Substitutions in a nanobody against ribonuclease VapC

The target was the bacterial ribonuclease VapC.

Target sequence: MNGLSYLLDTNIIIGLLIGNPDAIARLAGIDSPSCAYSAITRMELLSFPDLTDVEAAFIRQLLEPMTYLAVSRAIEDSTIEFRQFHRVKLPDAIIAATAQTHGLQLLTLDKKLAARL

Starting nanobody, numbered sequentially along the chain: EVQLVESGGGLVQPGGSLRLSCAASGRLSDLFLLAWYRQAPGKGRELVAGILVMDMTIYADSVKGRFTISRDNAKNTLYLQMNSLRPEDTAVYYCVARRFVIDRDEYGPGEPLEYWGQGTLVTVSS

Predicted structure:
Amino acid sequence: MNGLSYLLDTNIIIGLLIGNPDAIARLAGIDSPSCAYSAITRMELLSFPDLTDVEAAFIRQLLEPMTYLAVSRAIEDSTIEFRQFHRVKLPDAIIAATAQTHGLQLLTLDKKLAARL
Amino acid sequence: EVQLVESGGGLVQPGGSLRLSCAASGRLSDLFLLAWYRQAPGKGRELVAGILVMDMTIYADSVKGRFTISRDNAKNTLYLQMNSLRPEDTAVYYCVARRFVIDRDEYGPGEPLEYWGQGTLVTVSS
């Protein structure tokens, strides 16, 4: 199967929810079934303090057609190696390792993280 | 400051239709996530439908395919078209405008997070 090509990080998904023009432009021509999101992104989006039921519902609806990628042992090992060579915080390293392990292009508004892949 | 006034409620037979309106005063435009909630007698408030500034919509499972949320920015008005009404849709319906909590910096820290209307009663009964 496939069709997976992209891993969306947390900030690009937030951008879509709030109508950020840069996020919308970044995803032009990309369909949701070709996109995935990591365990870190799921946790960050759904653990926001004071998140309301209507906001959570919009988040879940946006994520629903995409593929969830859990943290595997391979991703853990890749995260360890990624942090040995790059000075990044653990959540960013897990996101980068998820993209790398699955052969996906990371879509993010964080240009520094994107450049390290 | 935003004030919300609902209208369009009333008594309707099962299978009938109603259109609820929510007129807003003040700055409603691009700053708010808009929603309809309802509260049936003896129950808590529950989300019915929501709409974002980019017109992405959500619906409670119980109303999907029967209700449609929409808005008219020129009239500063939110709508809920309710078709195929059932007795379990009987409730007070509230219009809500709220700031999206995950981007508070764009809305300023001193403004209220949400505004509620007074509600409009919908009764679905023979």

All structures, and every gain, loss or lack of change in binding, were computed rather than measured.

The first variant combined F to D at position 100 with I to T at position 102, and its predicted affinity fell below that of the start. In the binder's CDR3, F100 had rested against target L17 and E55, and I102 against target I14 and F48. The variant could not be placed reliably on the target. Polar side chains probably suited this largely hydrophobic patch poorly, though neither substitution was tested alone. The start remained the current lead.

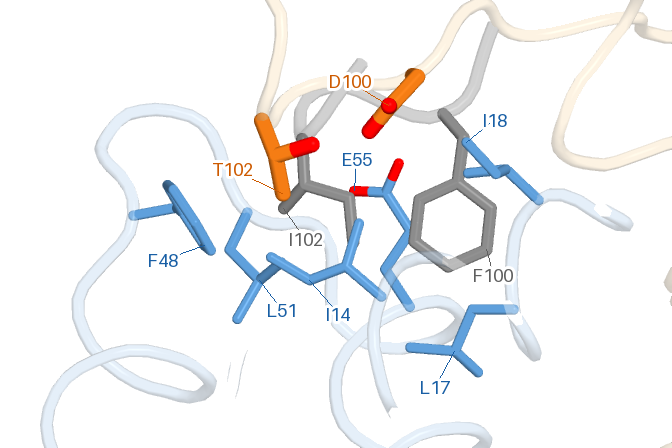
F to D at position 100 and I to T at position 102, with old side chains gray, new ones orange, and target I14, L17, F48 and E55 among the residues in blue. Each close-up shows one of several predicted models, with close polar atoms joined by dashes; the description keeps to bonds found in a majority of the models.

Introducing M to I at position 54 raised predicted binding. This CDR2 residue exchanged a contact with target I24 for one with target L16. Both contacts were hydrophobic, so the benefit may have come from the fit of a shorter, less flexible side chain. This variant became the current lead.

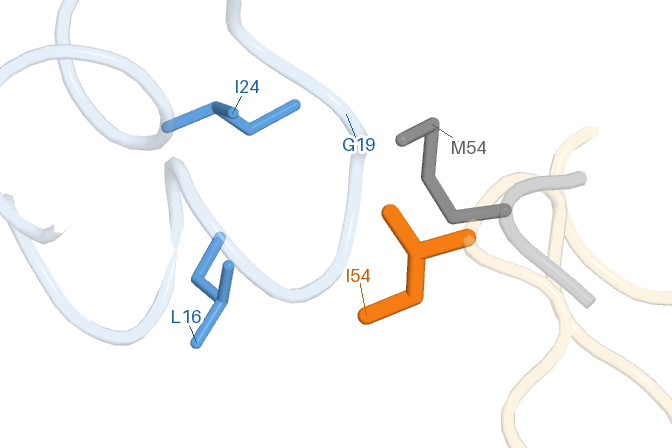
M to I at position 54, with target L16, G19 and I24.

The binder with L to Y at position 52 was a weaker predicted hit than the current lead. In CDR2, leucine had lain against target F58, whereas tyrosine met target E55 and hydrogen-bonded to it. The binder shifted and gained some contacts, but its L33 left target V54 and F58, and its framework Y37 lost a hydrogen bond to target D53. Accommodating the larger ring apparently cost more than the new contacts returned. L52 was kept.

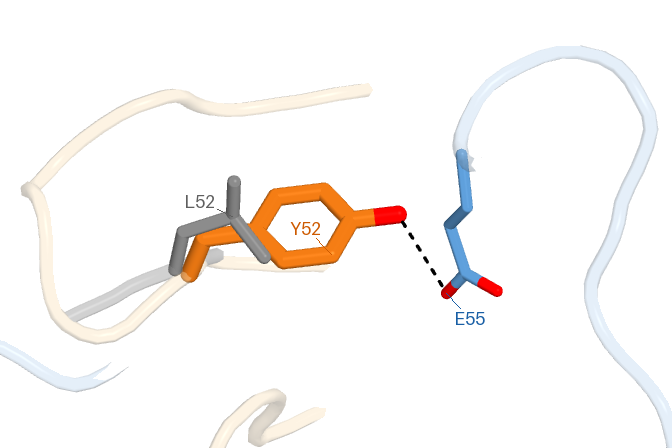
L to Y at position 52 near target E55, with the old binder laid onto the new pose.

After L to S at position 52 and R to K at position 98, computed binding was reduced. Binder S52 still reached target F58, and K98 in CDR3 kept the contact with target T52 while adding E55. The contacts did not explain the decline, although serine would offer an aromatic ring less nonpolar surface than leucine. Neither substitution was kept.

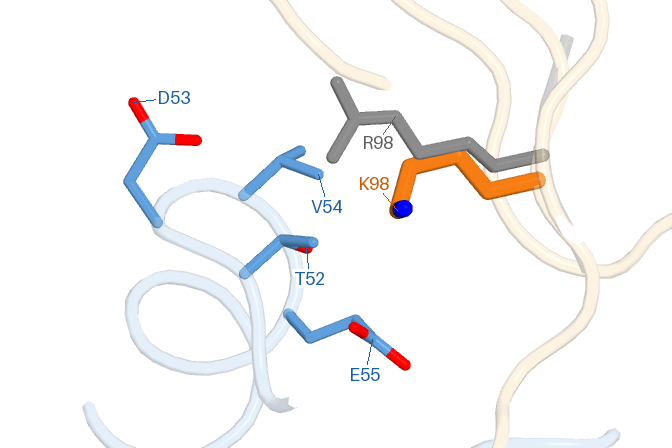
R to K at position 98, with target T52, D53, V54 and E55.

A variant carrying G to E at position 50 and I to D at position 102 fell far short of the current lead in predicted binding. G50 in the binder's CDR2 had only grazed target F58, while I102 had covered target I14 and F48. No dependable binding arrangement emerged. Either carboxylate could have been costly to bury against these nonpolar residues, and the pair was dropped.

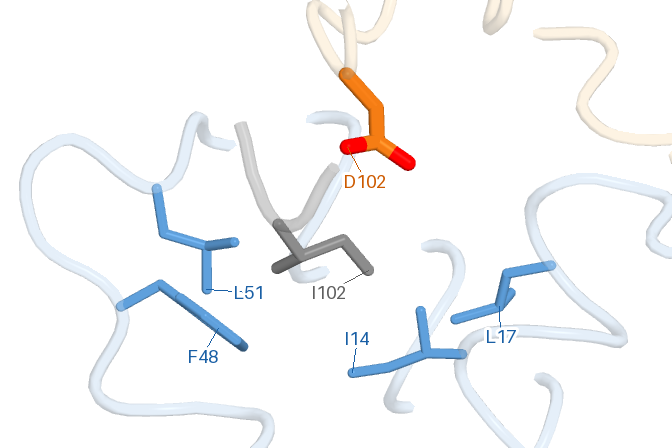
I to D at position 102 near target I14, L17, F48 and L51, with the variant laid onto the earlier design's pose.

In the mutant with L to Q at position 33 and V to Q at position 53, modelled binding was diminished. L33 in CDR1 had sat firmly against target V54 and F58, which glutamine only brushed. Position 53 in CDR2 made marginal contact with target I18 both before and after. The hydrogen bond from binder Y37 to target D53 disappeared, as did the contact of binder I54 with target L16. Looser packing at position 33 was a plausible cause, though not an isolated one, and the current lead stood.

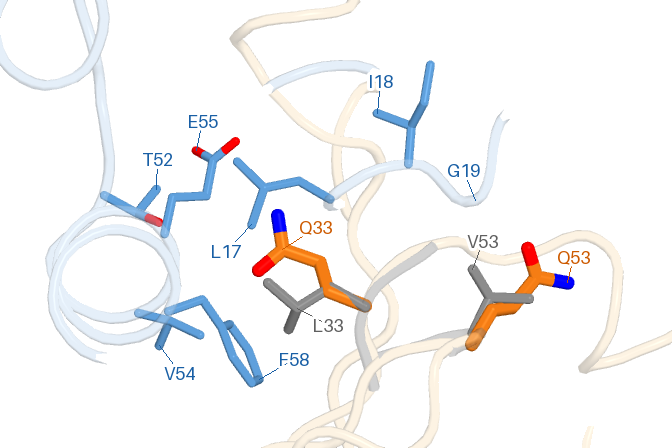
L to Q at position 33 and V to Q at position 53, with target I18, V54, E55 and F58.

With L to E at position 52, predicted affinity dropped far below the current lead's. Glutamate still lay against target F58, and binder R98 even gained a salt bridge to target E55 and a hydrogen bond to the backbone of target D50. The likely penalty was removing water from a charge beside a hydrophobic ring, so a retained contact need not have been a favorable one. L52 again stayed.

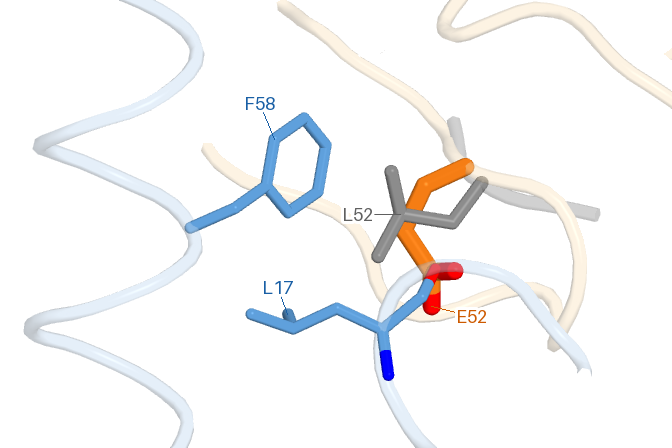
L to E at position 52, with target L17 and F58.

Introducing L to F at position 33 sharply lowered predicted binding. Phenylalanine met the same target residues as leucine, V54 and F58. Elsewhere, however, binder Y37 lost its hydrogen bond to target D53, and binder I54 and R98 came away from target L16 and T52, respectively. The ring was probably too bulky to let the surrounding interface close, and it was not carried forward.

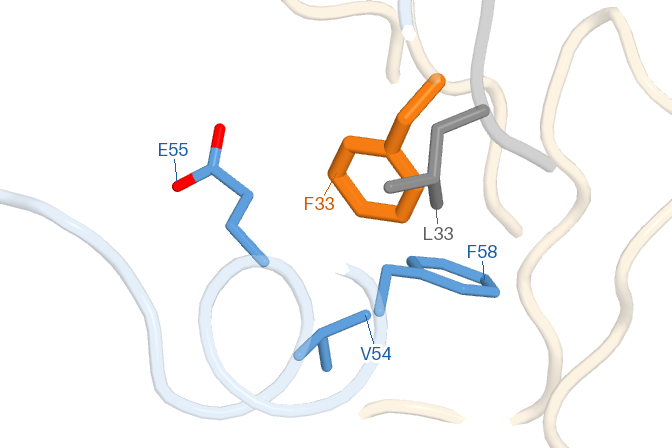
L to F at position 33, with target V54, E55 and F58.

The binder with G to W at position 50 was a far weaker predicted hit than the current lead. Glycine had been just within reach of target F58, and with tryptophan no reliable complex was obtained. Together with the earlier glutamate variant, this suggested little room for a large side chain facing the target helix. G50 was retained.

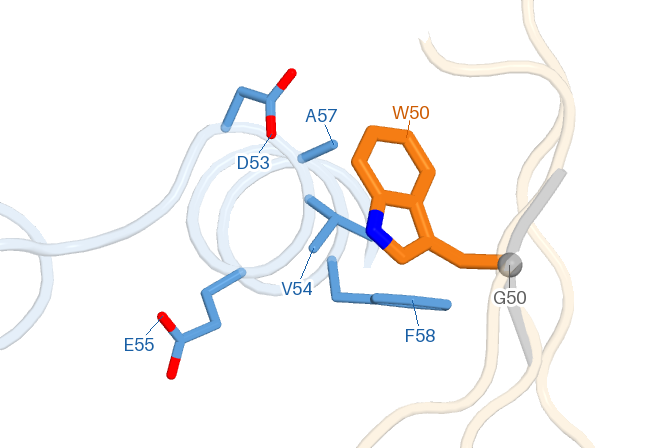
G to W at position 50 near target V54, A57 and F58, with the variant laid onto the earlier design's pose.

After F to D at position 32 and I to V at position 102, computed binding improved. D32 in CDR1 contacted target I18, as phenylalanine had, while V102 kept target I14 and F48 and added I18. Binder L33, F100 and R104 gained contacts with target E55, I59 and I18, respectively. Unlike threonine or aspartate, valine left position 102 fully nonpolar, which may have helped, but the credit could not be divided between the substitutions. Both entered the current lead.

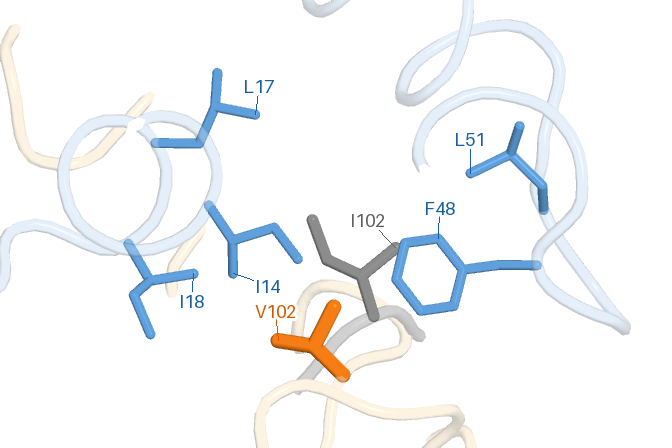
I to V at position 102, with target I14, L17, I18, F48 and L51.

In the mutant with L to A at position 33, modelled binding was diminished. Leucine had spanned target V54, E55 and F58, whereas alanine scarcely reached F58. New polar contacts, including a salt bridge from binder R104 to target D50, came with packing losses elsewhere. Alanine seemed too small for a site where phenylalanine had seemed too large, and the current lead was unchanged.

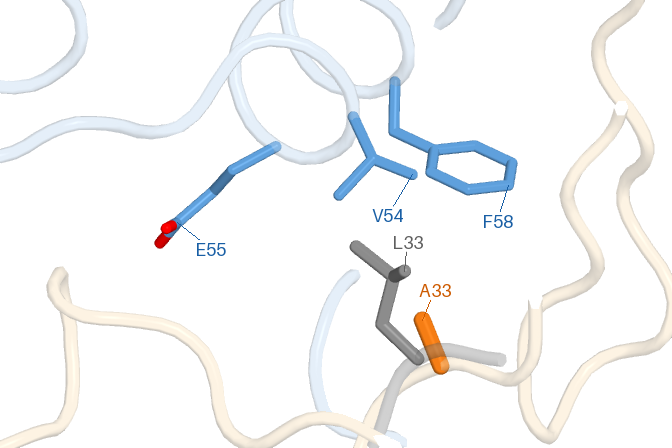
L to A at position 33, with target V54, E55 and F58.

With L to I at position 33 and V to K at position 53, predicted affinity rose above the current lead's. Binder I33 held target V54 and F58 but not E55. K53 only skimmed target I18 and G19, where valine had pressed against I18, and binder I54 gained target I24. Isoleucine preserved a medium-sized aliphatic side chain at position 33, but the contacts did not show which substitution brought the gain. Both were carried forward.

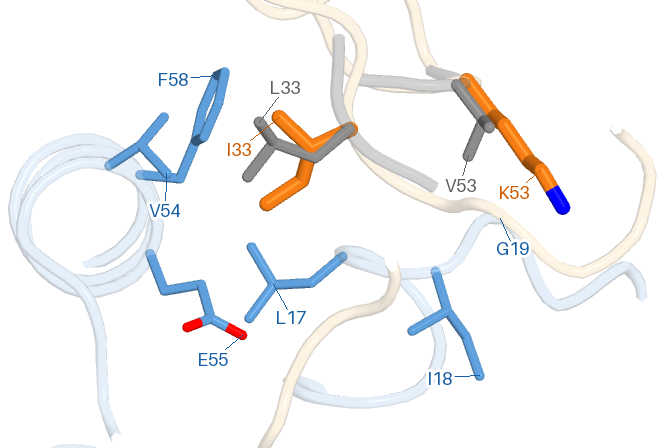
L to I at position 33 and V to K at position 53, with target I18, G19, V54 and F58.

Introducing D to A at position 103 raised predicted binding. This CDR3 aspartate had made no lasting contact, whereas alanine settled against target I18. Binder K53 also gained a hydrogen bond to the backbone of that residue, and binder I33 and Y37 added packing against target E55 and D53, although binder I58 lost target A57. Replacing a charge with a methyl group probably let the loop lie more comfortably on the hydrophobic surface. This variant became the current lead.

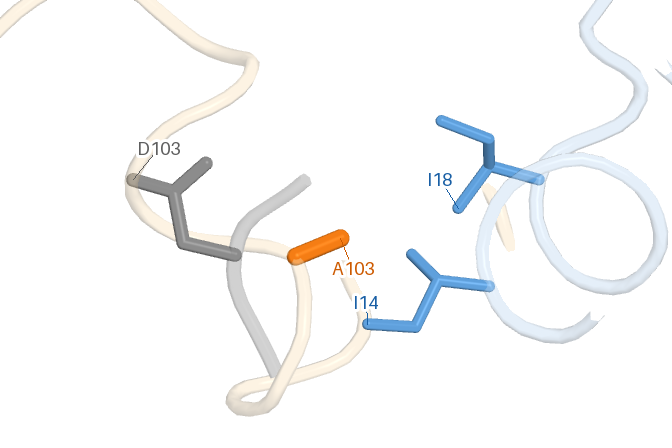
D to A at position 103, with target I14 and I18.

The binder with D to I at position 32 was a weaker predicted hit than the current lead. Both side chains touched target I18, and the differences lay elsewhere. Despite some new contacts, binder K53 lost its hydrogen bond to the target backbone, and binder I33 and L52 lost target E55 and L17, respectively. A more hydrophobic residue here apparently unsettled nearby interactions, and D32 was kept.

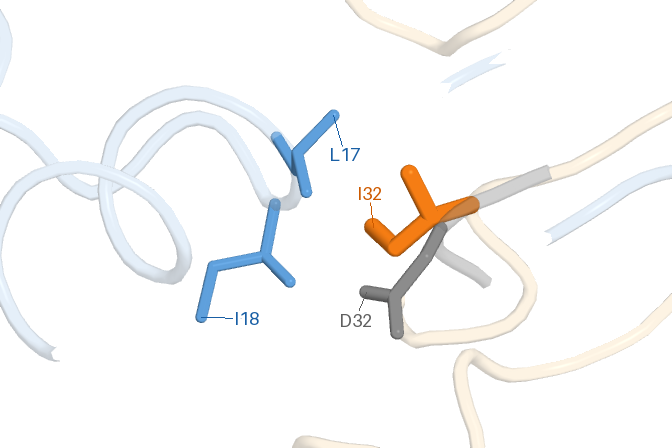
D to I at position 32, with target L17 and I18.

After E to N at position 114, computed binding was essentially unchanged. The CDR3 glutamate had made only glancing contact with target T52, and asparagine had no consistent partner. The position appeared peripheral, and the current lead kept E114.

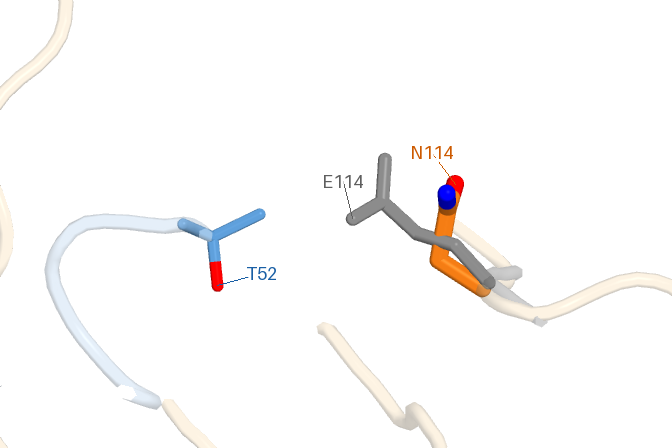
E to N at position 114, with target T52.

A variant carrying V to D at position 101 roughly matched the current lead in predicted binding. This CDR3 residue kept its contact with target F48 and the hydrogen bond from its own backbone to target E55. It lost target L51, however, and placed a negative charge near that of E55, while binder K53 lost its hydrogen bond. The contacts did not fully explain this tolerance, though the backbone may have mattered more here than the side chain. V101 stayed.

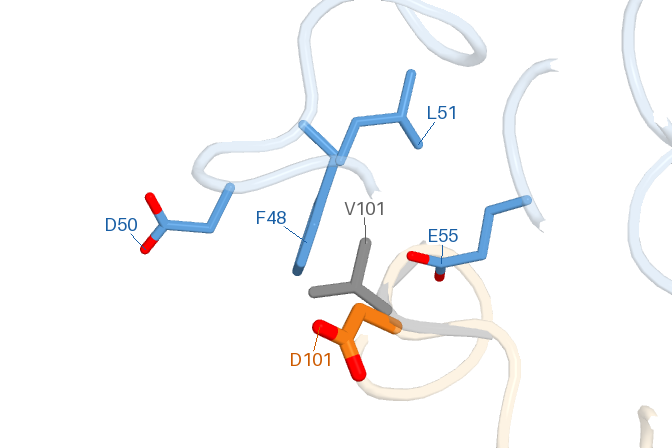
V to D at position 101, with target F48, D50, L51 and E55.

In the mutant with F to Y at position 100, modelled binding was diminished. The ring remained on target L17 and E55 but traded F58 for I18 and I59, and binder E106 lost target I18. The added hydroxyl was probably hard to accommodate in this mostly nonpolar site. F100 was retained.

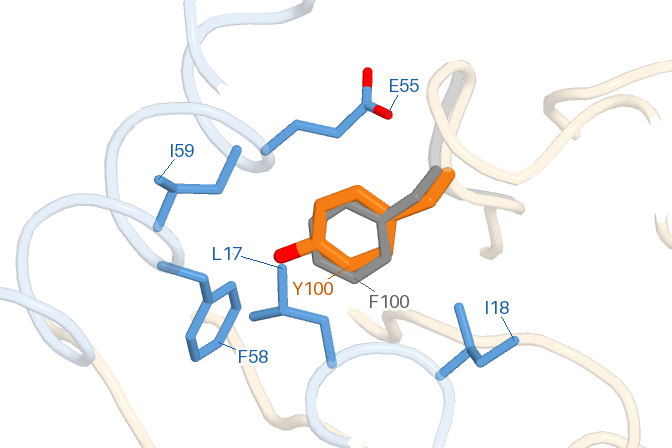
F to Y at position 100, with target L17, I18, E55, F58 and I59.

With I to P at position 54 and R to E at position 98, predicted affinity fell far below the current lead's. Proline lost the light contacts of isoleucine with target L16, G19 and I24. E98 hydrogen-bonded to target T52 but gave up the salt bridge to target E55, and binder Y37 lost its hydrogen bond to target D53 amid wider rearrangement. Charge reversal near an acidic surface and distortion of CDR2 by proline were both plausible causes. Neither substitution was kept.

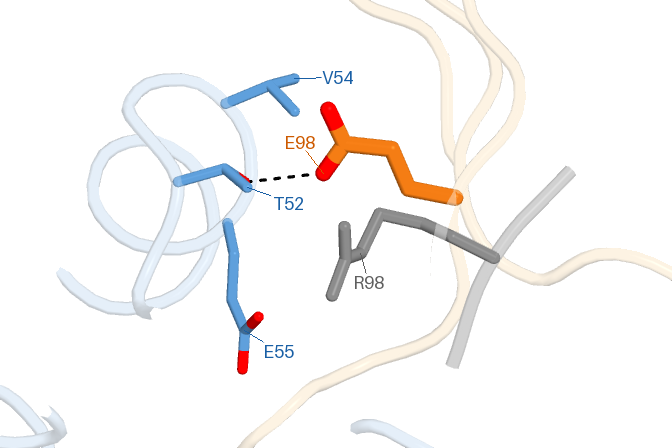
R to E at position 98, with target T52, V54 and E55.

The best design overall differed from the start by carrying D32, I33, K53, I54, V102 and A103. It was predicted to bind far better than the start, and its interface was modelled with confidence.

Final sequence: EVQLVESGGGLVQPGGSLRLSCAASGRLSDLDILAWYRQAPGKGRELVAGILKIDMTIYADSVKGRFTISRDNAKNTLYLQMNSLRPEDTAVYYCVARRFVVARDEYGPGEPLEYWGQGTLVTVSS

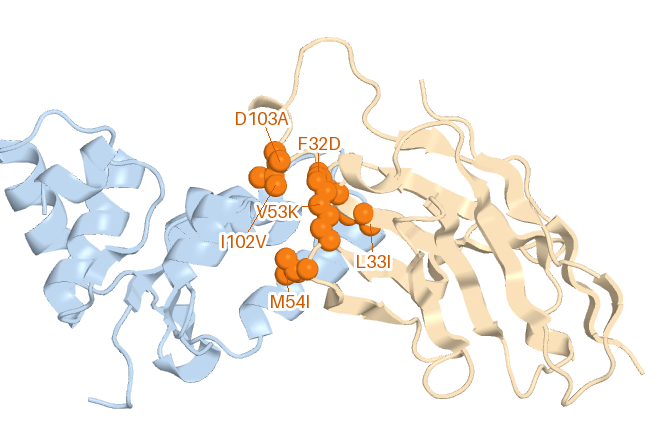
The whole final complex, with the target pale blue, the binder pale orange and the side chains that differ from the start as orange spheres.

The predictions favored closely fitted nonpolar side chains on two adjoining target surfaces. Around target V54 and F58, these were medium-sized aliphatic residues at binder positions 33 and 52, supported by L47, M56 and I58, with glycine at position 50. Across target I14, L17, I18 and F48, they were phenylalanine at binder position 100, a compact aliphatic residue at 102 and alanine at 103.

Polar contacts bordered this core in the favored design. Binder R98 and R104 formed salt bridges with target E55 and D50, respectively, binder Y37 hydrogen-bonded to target D53, and binder K53 to the backbone of target I18. The backbones of binder T57 and V101 bonded to target Q61 and E55. Aspartate was preferred to isoleucine at position 32, while positions 101 and 114 tolerated the substitutions tried.

The predictions disfavored larger rings at positions 33, 50 and 52, alanine at 33, an acid at 52 and a hydroxyl on the ring at 100. Variants with acids at 50, 98, 100 or 102 also fared poorly, though each carried a second substitution.